# Mutating a nanobody against a polymerase beta nucleotidyltransferase domain

The target was a polymerase beta nucleotidyltransferase domain-containing protein from the Bacteroidota/Chlorobiota group.

Target sequence: MNILTQHIDQINKLCESNSVRNLFSFGSVNSNKFTIKSDIDLVVEIDDNDPISYAEKYFNLKFKLEELLHRRIDLLEQKAIRNRFLKSEIDRTKVIVYGKSNADLA

Starting nanobody, numbered sequentially along the chain: EVQLVESGGGLVQAGGSLRLSCAASGSIVSDNWTGWYRQAPGKQRVVVASIEADGSTHYSNSVKGRFTISRDNAKNTVYLQMNSLKPEDTAVYYCWLMADGGKAYWGQGTQVTVSS

In silico complex, binder last:
Amino acid sequence: MNILTQHIDQINKLCESNSVRNLFSFGSVNSNKFTIKSDIDLVVEIDDNDPISYAEKYFNLKFKLEELLHRRIDLLEQKAIRNRFLKSEIDRTKVIVYGKSNADLA
Amino acid sequence: EVQLVESGGGLVQAGGSLRLSCAASGSIVSDNWTGWYRQAPGKQRVVVASIEADGSTHYSNSVKGRFTISRDNAKNTVYLQMNSLKPEDTAVYYCWLMADGGKAYWGQGTQVTVSS
């Protein structure tokens, strides 16, 4: 059980309060190469069209996750990822952590 | 490695002005979305201004008409001109940059204290 799964209830609450549409993990946190020194790599989609409030939610999420997990969080904004090789690598390794699209299951 | 260094903070009387500077290295400010947030002790972070790569600027309602974000591309520096300062503007101010690849960076902050 990785560190994200151990804190999933609190992570879900943080995502809800920051208008997160999707949160994914990628990289070492999803593998046996994850150590106590590893940064946690996440990709986020925040559902907010106002630049000021969007940035506030991004920073609130990042800092609150770092407080919760006691780790550096590399929080990437999915819409700003323009490097196709980085995007392809993320897409190959990503695991869903939180998703409103999953919440529409009726 | 992206590094950001804020400067220009200080103590100023209400109604006064300060100009904050944010010198960037390791990334180009004109290519990226940049901005400023502030945090007072025990308070949430508040984003006050941003400037997009295309030059579009945005402001929180609390600072519209008083603060102006700008940049000097030759110096790779972002500025925040703060006019008509109020005690409520007292905070540590951080510049931030959203780099290519979606990761945000920020500096160590600069203290602004507005006395009544």
């Amino acid at each position: 059980m990785n560190i994200l799964t151990q804190h999933i209830d609190q992570i879900n609450k943080l995502c809800e309060s920051n208008s997160v549409r999707n949160l994914f993990s990628f990289g070492s946190v999803n593998s046996n190469k994850f150590t106590i020194k590893s940064d946690i790599d996440l990709v986020v989609e925040i559902d907010d069209n106002d630049p000021i409030s969007y940035a506030e939610k991004y920073f609130n999420l990042k800092f609150k996750l770092e407080e919760l997990l006691h780790r550096r969080i590399d929080l990437l904004e999915q819409k700003a990822i323009r490097n196709r090789f980085l995007k392809s690598e993320i897409d190959r390794t990503k695991v869903i952590v939180y998703g409103k699209s999953n919440a529409d299951l009726a | 490695e992206v590094q950001l260094v804020e400067s220009g903070g200080g103590l100023v009387q209400a109604g006064g002005s300060l100009r904050l500077s944010c010198a960037a290295s390791g990334s180009i400010v004109s290519d990226n979305w940049t901005g400023w947030y502030r945090q007072a002790p025990g308070k949430q972070r508040v984003v006050v201004a941003s400037i997009e790569a295309d030059g579009s600027t945005h402001y929180s309602n609390s600072v519209k008409g008083r603060f102006t974000i700008s940049r000097d591309n030759a110096k790779n520096t972002v500025y925040l001109q703060m006019n008509s300062l109020k005690p409520e503007d007292t905070a540590v101010y951080y510049c931030w940059l959203m780099a290519d690849g979606g990761k945000a960076y920020w500096g160590q902050g600069t203290q602004v204290t507005v006395s009544s």

All structures and changes in binding described here were predicted computationally, and none was confirmed by measurement.

## Step 1: G101->L

Against the target, the G101->L variant was predicted to perform on par with the starting template. G101, in the nanobody's CDR3, had only grazed target L76, A80, I81 and L86. Leucine settled against N83 and L86, and binder K103 was no longer near the like-charged target R72. Both changes looked favorable but brought no clear gain, so glycine stayed.

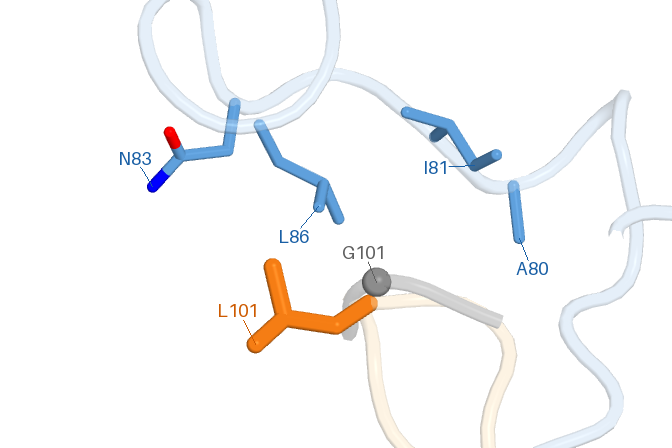
G101->L beside target A80, I81, N83 and L86, with the old side chain gray, the new one orange and target residues blue. These views use one predicted model apiece and draw its polar contacts as dashes; a bond that most other predictions lack is treated as absent in the text.

## Step 2: S50->Y

For the S50->Y variant, the predicted strength of binding shrank. The small CDR2 serine had hardly reached target P51 and I52, whereas tyrosine lay against both and hydrogen-bonded to the P51 backbone. However, binder W33 lost its packing on target P51, Y54 and A55. The new ring probably crowded out a more valuable tryptophan contact, and the mutation was dropped.

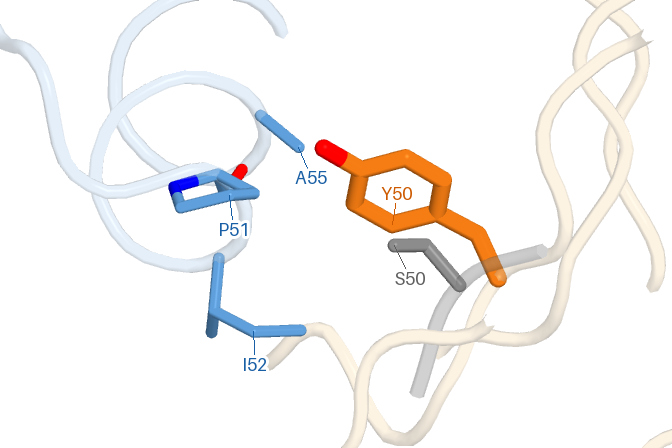
S50->Y with target P51, I52 and A55.

## Step 3: K103->R

With K103->R, computed binding went up, and this variant became the template. The CDR3 lysine had formed a salt bridge with target D74 while sitting close to the positive R72. Arginine kept the bridge, shed that like-charge contact and packed along D74 and L76, so its broad guanidinium group seemed to suit this strand.

The loop adjusted too. The backbone hydrogen bond to target E77 passed from binder G102 to G101, the G102 backbone bonded to target Y58, and binder M98 reached target F59.

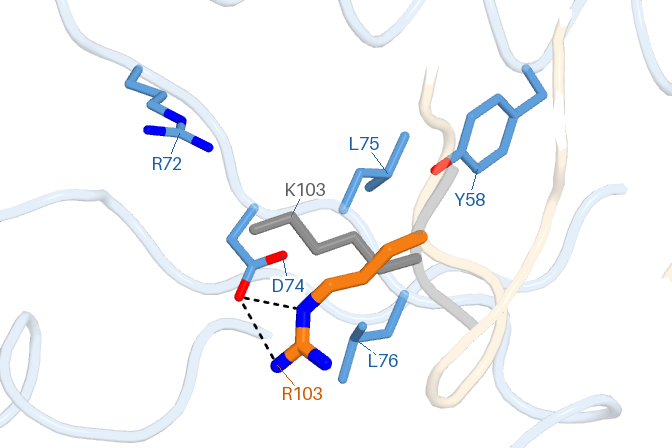
K103->R with target Y58, R72, D74, L75 and L76.

## Step 4: R103->S

R103->S was informative, because it impaired predicted binding. Serine, short and uncharged, gave up the D74 salt bridge and only brushed target Y58, L75 and L76. The loop's hydrogen bonds reverted to their earlier pattern, and binder M98 traded target F59 for E77. Since lysine and arginine had both reached D74, the position appeared to need length and positive charge. Arginine was retained.

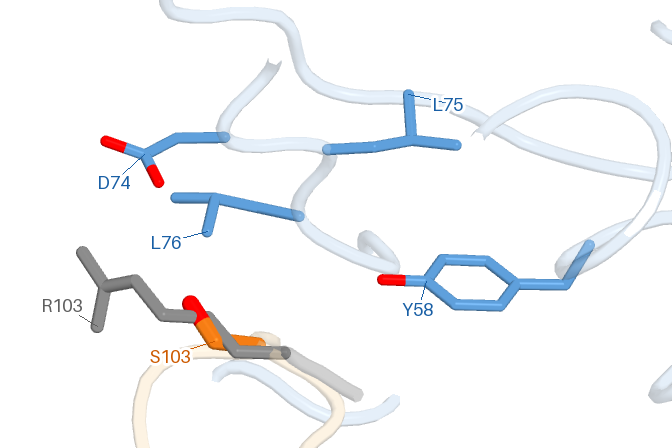
R103->S with target Y58, D74, L75 and L76.

## Step 5: G102->Y

Following G102->Y, the target was predicted to be bound far worse than by the template. The CDR3 glycine had offered a backbone hydrogen bond to target Y58. Tyrosine bonded to the E77 backbone instead and rested on L76, I81 and L86. Meanwhile, binder M98 and W106 came off target F59, and binder R103 came off L76. Making room for the ring probably disturbed the seating of the whole loop, so glycine was kept.

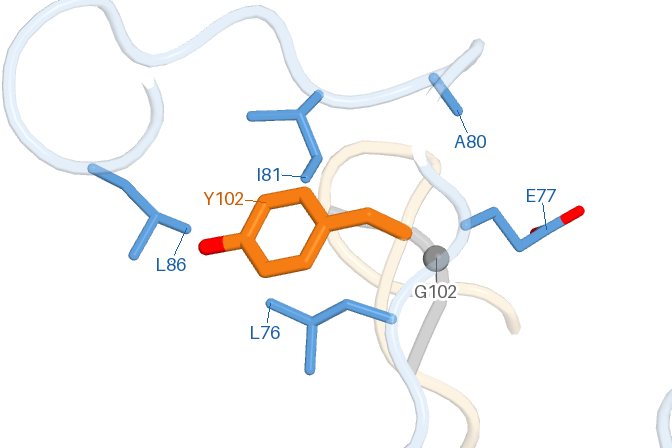
G102->Y with target L76, E77, A80, I81 and L86.

## Step 6: A104->S

As far as predicted binding went, A104->S was detrimental. This CDR3 alanine had nestled against target Y58 and F59, with its backbone hydrogen-bonded to Y58. Serine still touched both rings and bonded to Y58, but the framework's Y37 and W106 lost F59, and binder G101 lost its backbone bond to target E77. A hydroxyl may have been a poor fit for this snug aromatic site, and alanine remained.

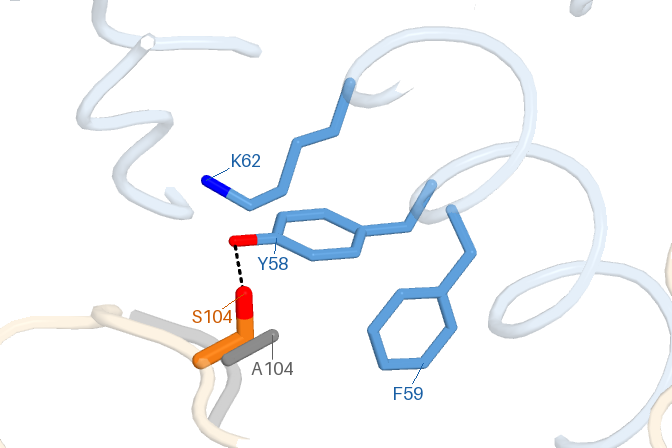
A104->S with target Y58, F59 and K62.

## Step 7: G101->L

Against the target, G101->L, now made on the R103 template, was predicted to perform worse than that template. Here glycine had a backbone hydrogen bond to target E77. Leucine exchanged it for packing on L86, and binder M98 slipped off target F59. A mutation that had been neutral in step 1 was therefore discarded as harmful, perhaps because the loop sat differently with arginine and accommodated bulk less well.

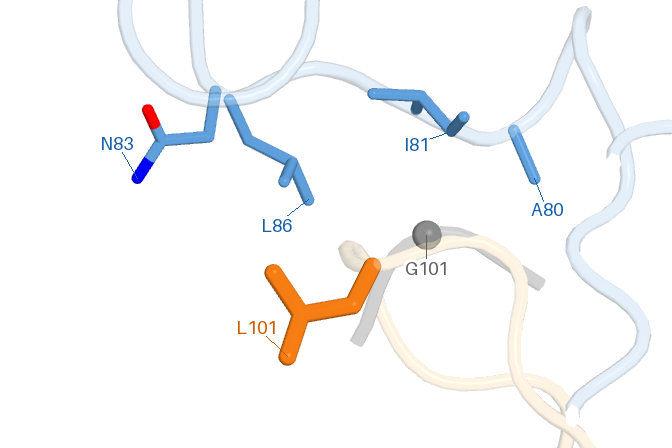
G101->L on the R103 template, with target A80, I81, N83 and L86.

## Step 8: G101->S

For the G101->S variant, the computed strength of binding grew, making it the new template. Serine itself only skimmed target L76, I81 and L86, and it lost glycine's backbone bond to E77. The gains lay elsewhere: N32 in CDR1 hydrogen-bonded to target R82, binder D100 paired with the R82 backbone, and binder M98 moved from F59 to E77. The backbones of binder G102 and A104 let go of target Y58.

Leucine had also lost the E77 bond and the M98 contact with F59, so those losses alone could not account for step 7. The small serine probably favored a loop shape that could engage R82.

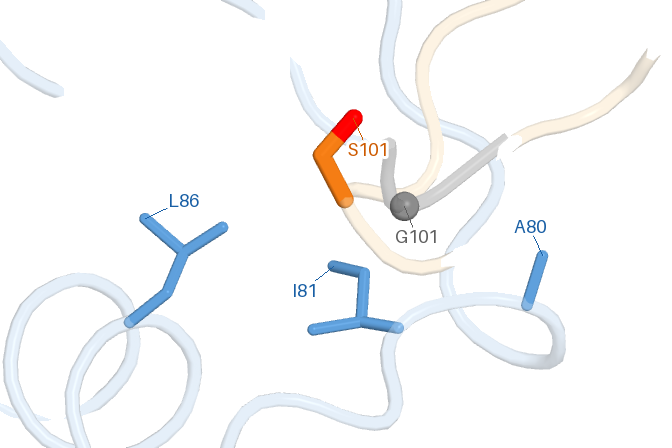
G101->S with target A80, I81 and L86.

## Step 9: D100->G

With D100->G, predicted binding stayed put, and the template was unchanged. The CDR3 aspartate had leaned on target R82 as well as pairing with its backbone. Glycine lost the packing but kept the hydrogen bond, suggesting that the main chain did the useful work here.

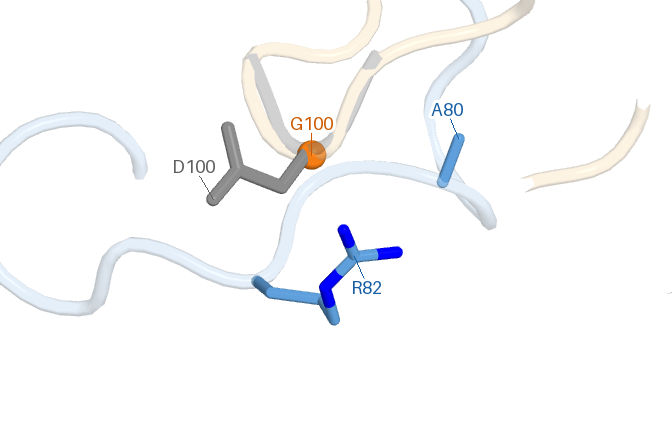
D100->G with target A80 and R82.

## Step 10: D100->Y

D100->Y merited a look, because it weakened modelled binding and was set aside. Like aspartate, tyrosine packed against target R82 and held the backbone hydrogen bond, so the contacts did not explain the decline. Given that glycine was tolerated, the cost more likely came from the bulky ring than from the missing charge.

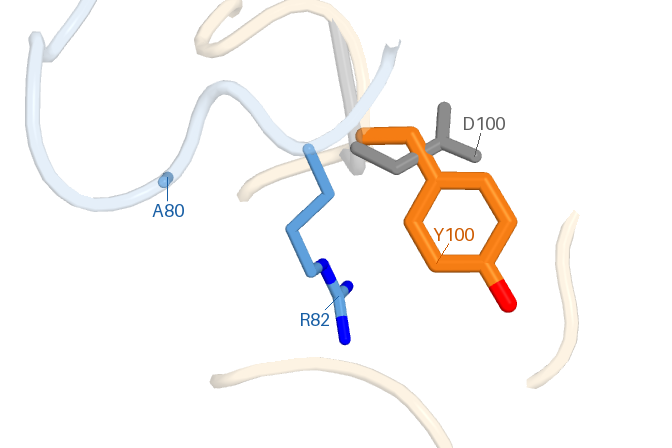
D100->Y with target A80 and R82.

## Step 11: Y59->V

Following Y59->V, the target was expected to be bound about as well as by the template. The binder's CDR2 tyrosine had made only glancing contact with target I52, and valine did the same. This position seemed too peripheral for the difference in size to matter, and tyrosine stayed.

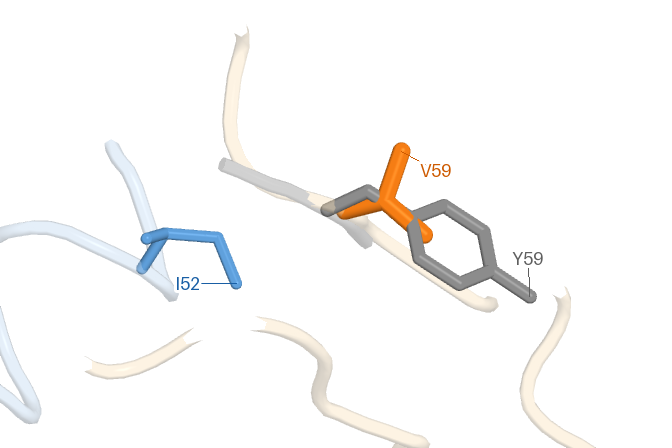
Binder Y59->V with target I52.

## Step 12: M98->F

As far as predicted binding went, M98->F was beneficial, and it was carried into the template. The CDR3 methionine had lain against target Y58 and E77. Phenylalanine held both and added F59, although binder R103 lost its packing on target L76. Methionine had alternated between F59 and E77 in earlier models, and the broad, rigid ring plausibly filled this aromatic site more completely.

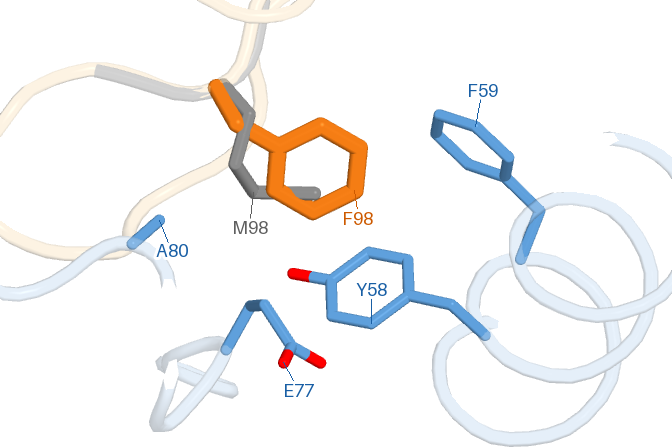
M98->F with target Y58, F59, E77 and A80.

## Step 13: F98->L

Against the target, the F98->L variant was predicted to perform worse than the template. Leucine kept target E77 and picked up A80, but lost both Y58 and F59. Hydrophobicity alone was apparently insufficient: methionine and phenylalanine had each reached Y58, whereas the shorter, branched leucine did not. Phenylalanine was retained.

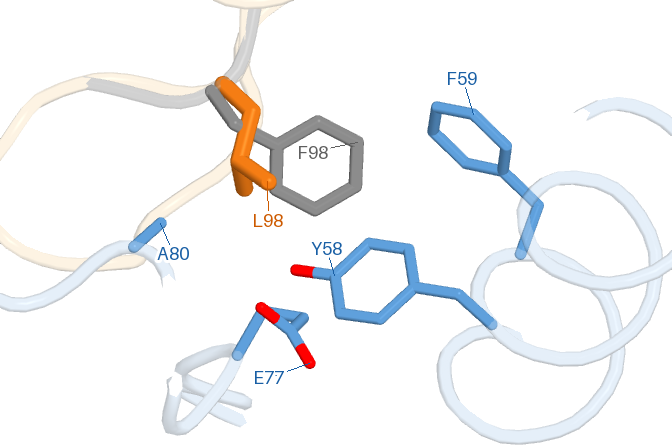
F98->L with target Y58, F59, E77 and A80.

## Step 14: E52->F

For the E52->F variant, the modelled strength of binding held steady. The CDR2 glutamate had scarcely met target P51, while phenylalanine packed against it. Aromatic rings often sit well on proline, but this contact at the rim apparently added little, and it was not carried forward.

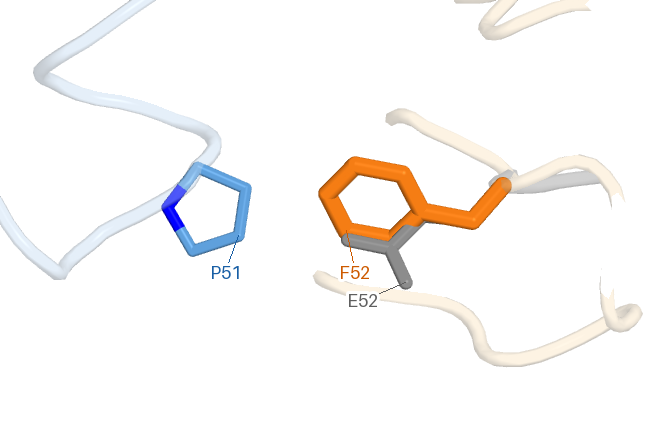
E52->F with target P51.

## Step 15: D31->N

With D31->N, computed binding stayed about level, leaving the template as it was. Both residues at this CDR1 position hydrogen-bonded to target R82 through the backbone, which needed no side-chain charge. Binder D100 gained a salt bridge with R82, while binder N32 lost its bond to R82 and binder F98 lost target F59. These changes may have offset each other.

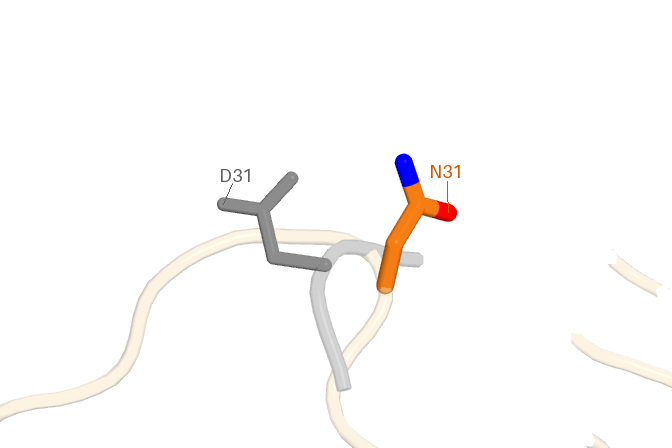
D31->N, with no target residue close enough to be drawn.

## Step 16: H58->N

H58->N was instructive, because it did not appreciably move predicted binding. The binder's CDR2 histidine had rested on target P51 and I52, and the smaller asparagine kept both contacts. The imidazole ring therefore seemed dispensable, but with no gain, histidine remained.

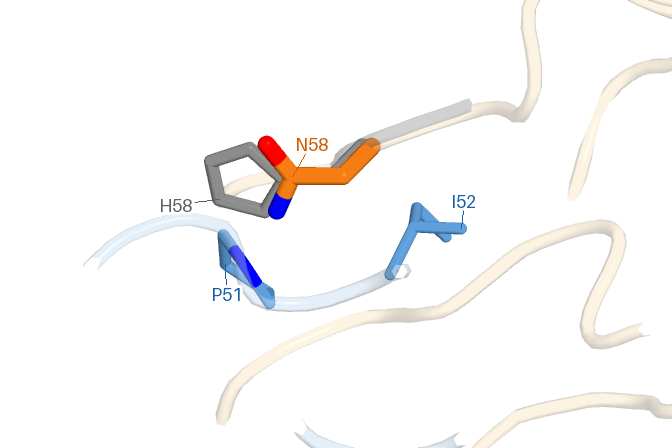
Binder H58->N with target P51 and I52.

## The final design

The best design was the template from step 12, carrying K103->R, G101->S and M98->F, all in CDR3. It was predicted to bind far better than the starting nanobody, and its interface was modelled with confidence.

Final sequence: EVQLVESGGGLVQAGGSLRLSCAASGSIVSDNWTGWYRQAPGKQRVVVASIEADGSTHYSNSVKGRFTISRDNAKNTVYLQMNSLKPEDTAVYYCWLFADSGRAYWGQGTQVTVSS

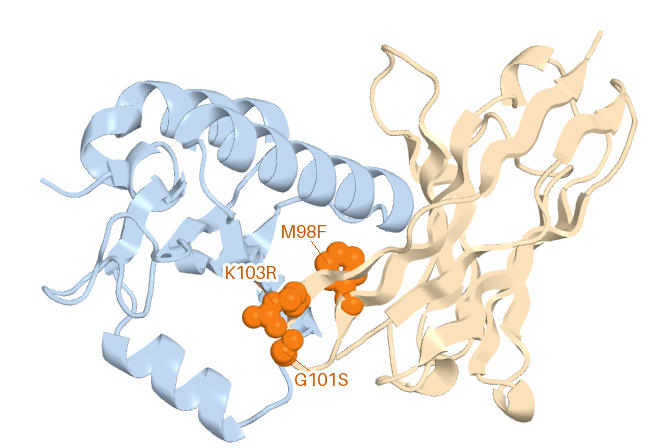
The whole final complex, with the target pale blue, the binder pale orange and the side chains that differ from the start as orange spheres.

## What this target wants from a binder

The predictions favored broad, largely nonpolar coverage of the target's helical surface from P51 to F63. Binder W33, V47 and H58 covered the P51 end, while Y37, W96, F98, A104 and W106 gathered around target F59, and R45 lay on F63. Most of these were never mutated, so their importance was inferred from contacts. Among those varied, position 98 did best with an aromatic ring and position 104 with a small nonpolar side chain.

Beside the helix, the models favored a long, positive side chain at binder 103, preferably arginine, to pair with target D74. They preferred glycine at 102, whose backbone bonded to target E77, and a small serine at 101, which accompanied hydrogen bonds from binder D31, N32 and D100 to target R82.

The predictions argued against tyrosine at binder 50, 100 and especially 102, leucine at 98 or, alongside R103, at 101, and serine at 103 or 104. The mutations tried at binder 31, 52, 58 and 59 made little difference. Added bulk was predicted to help where it filled the aromatic site at target Y58 and F59, and to hurt where it appeared to unseat neighboring contacts.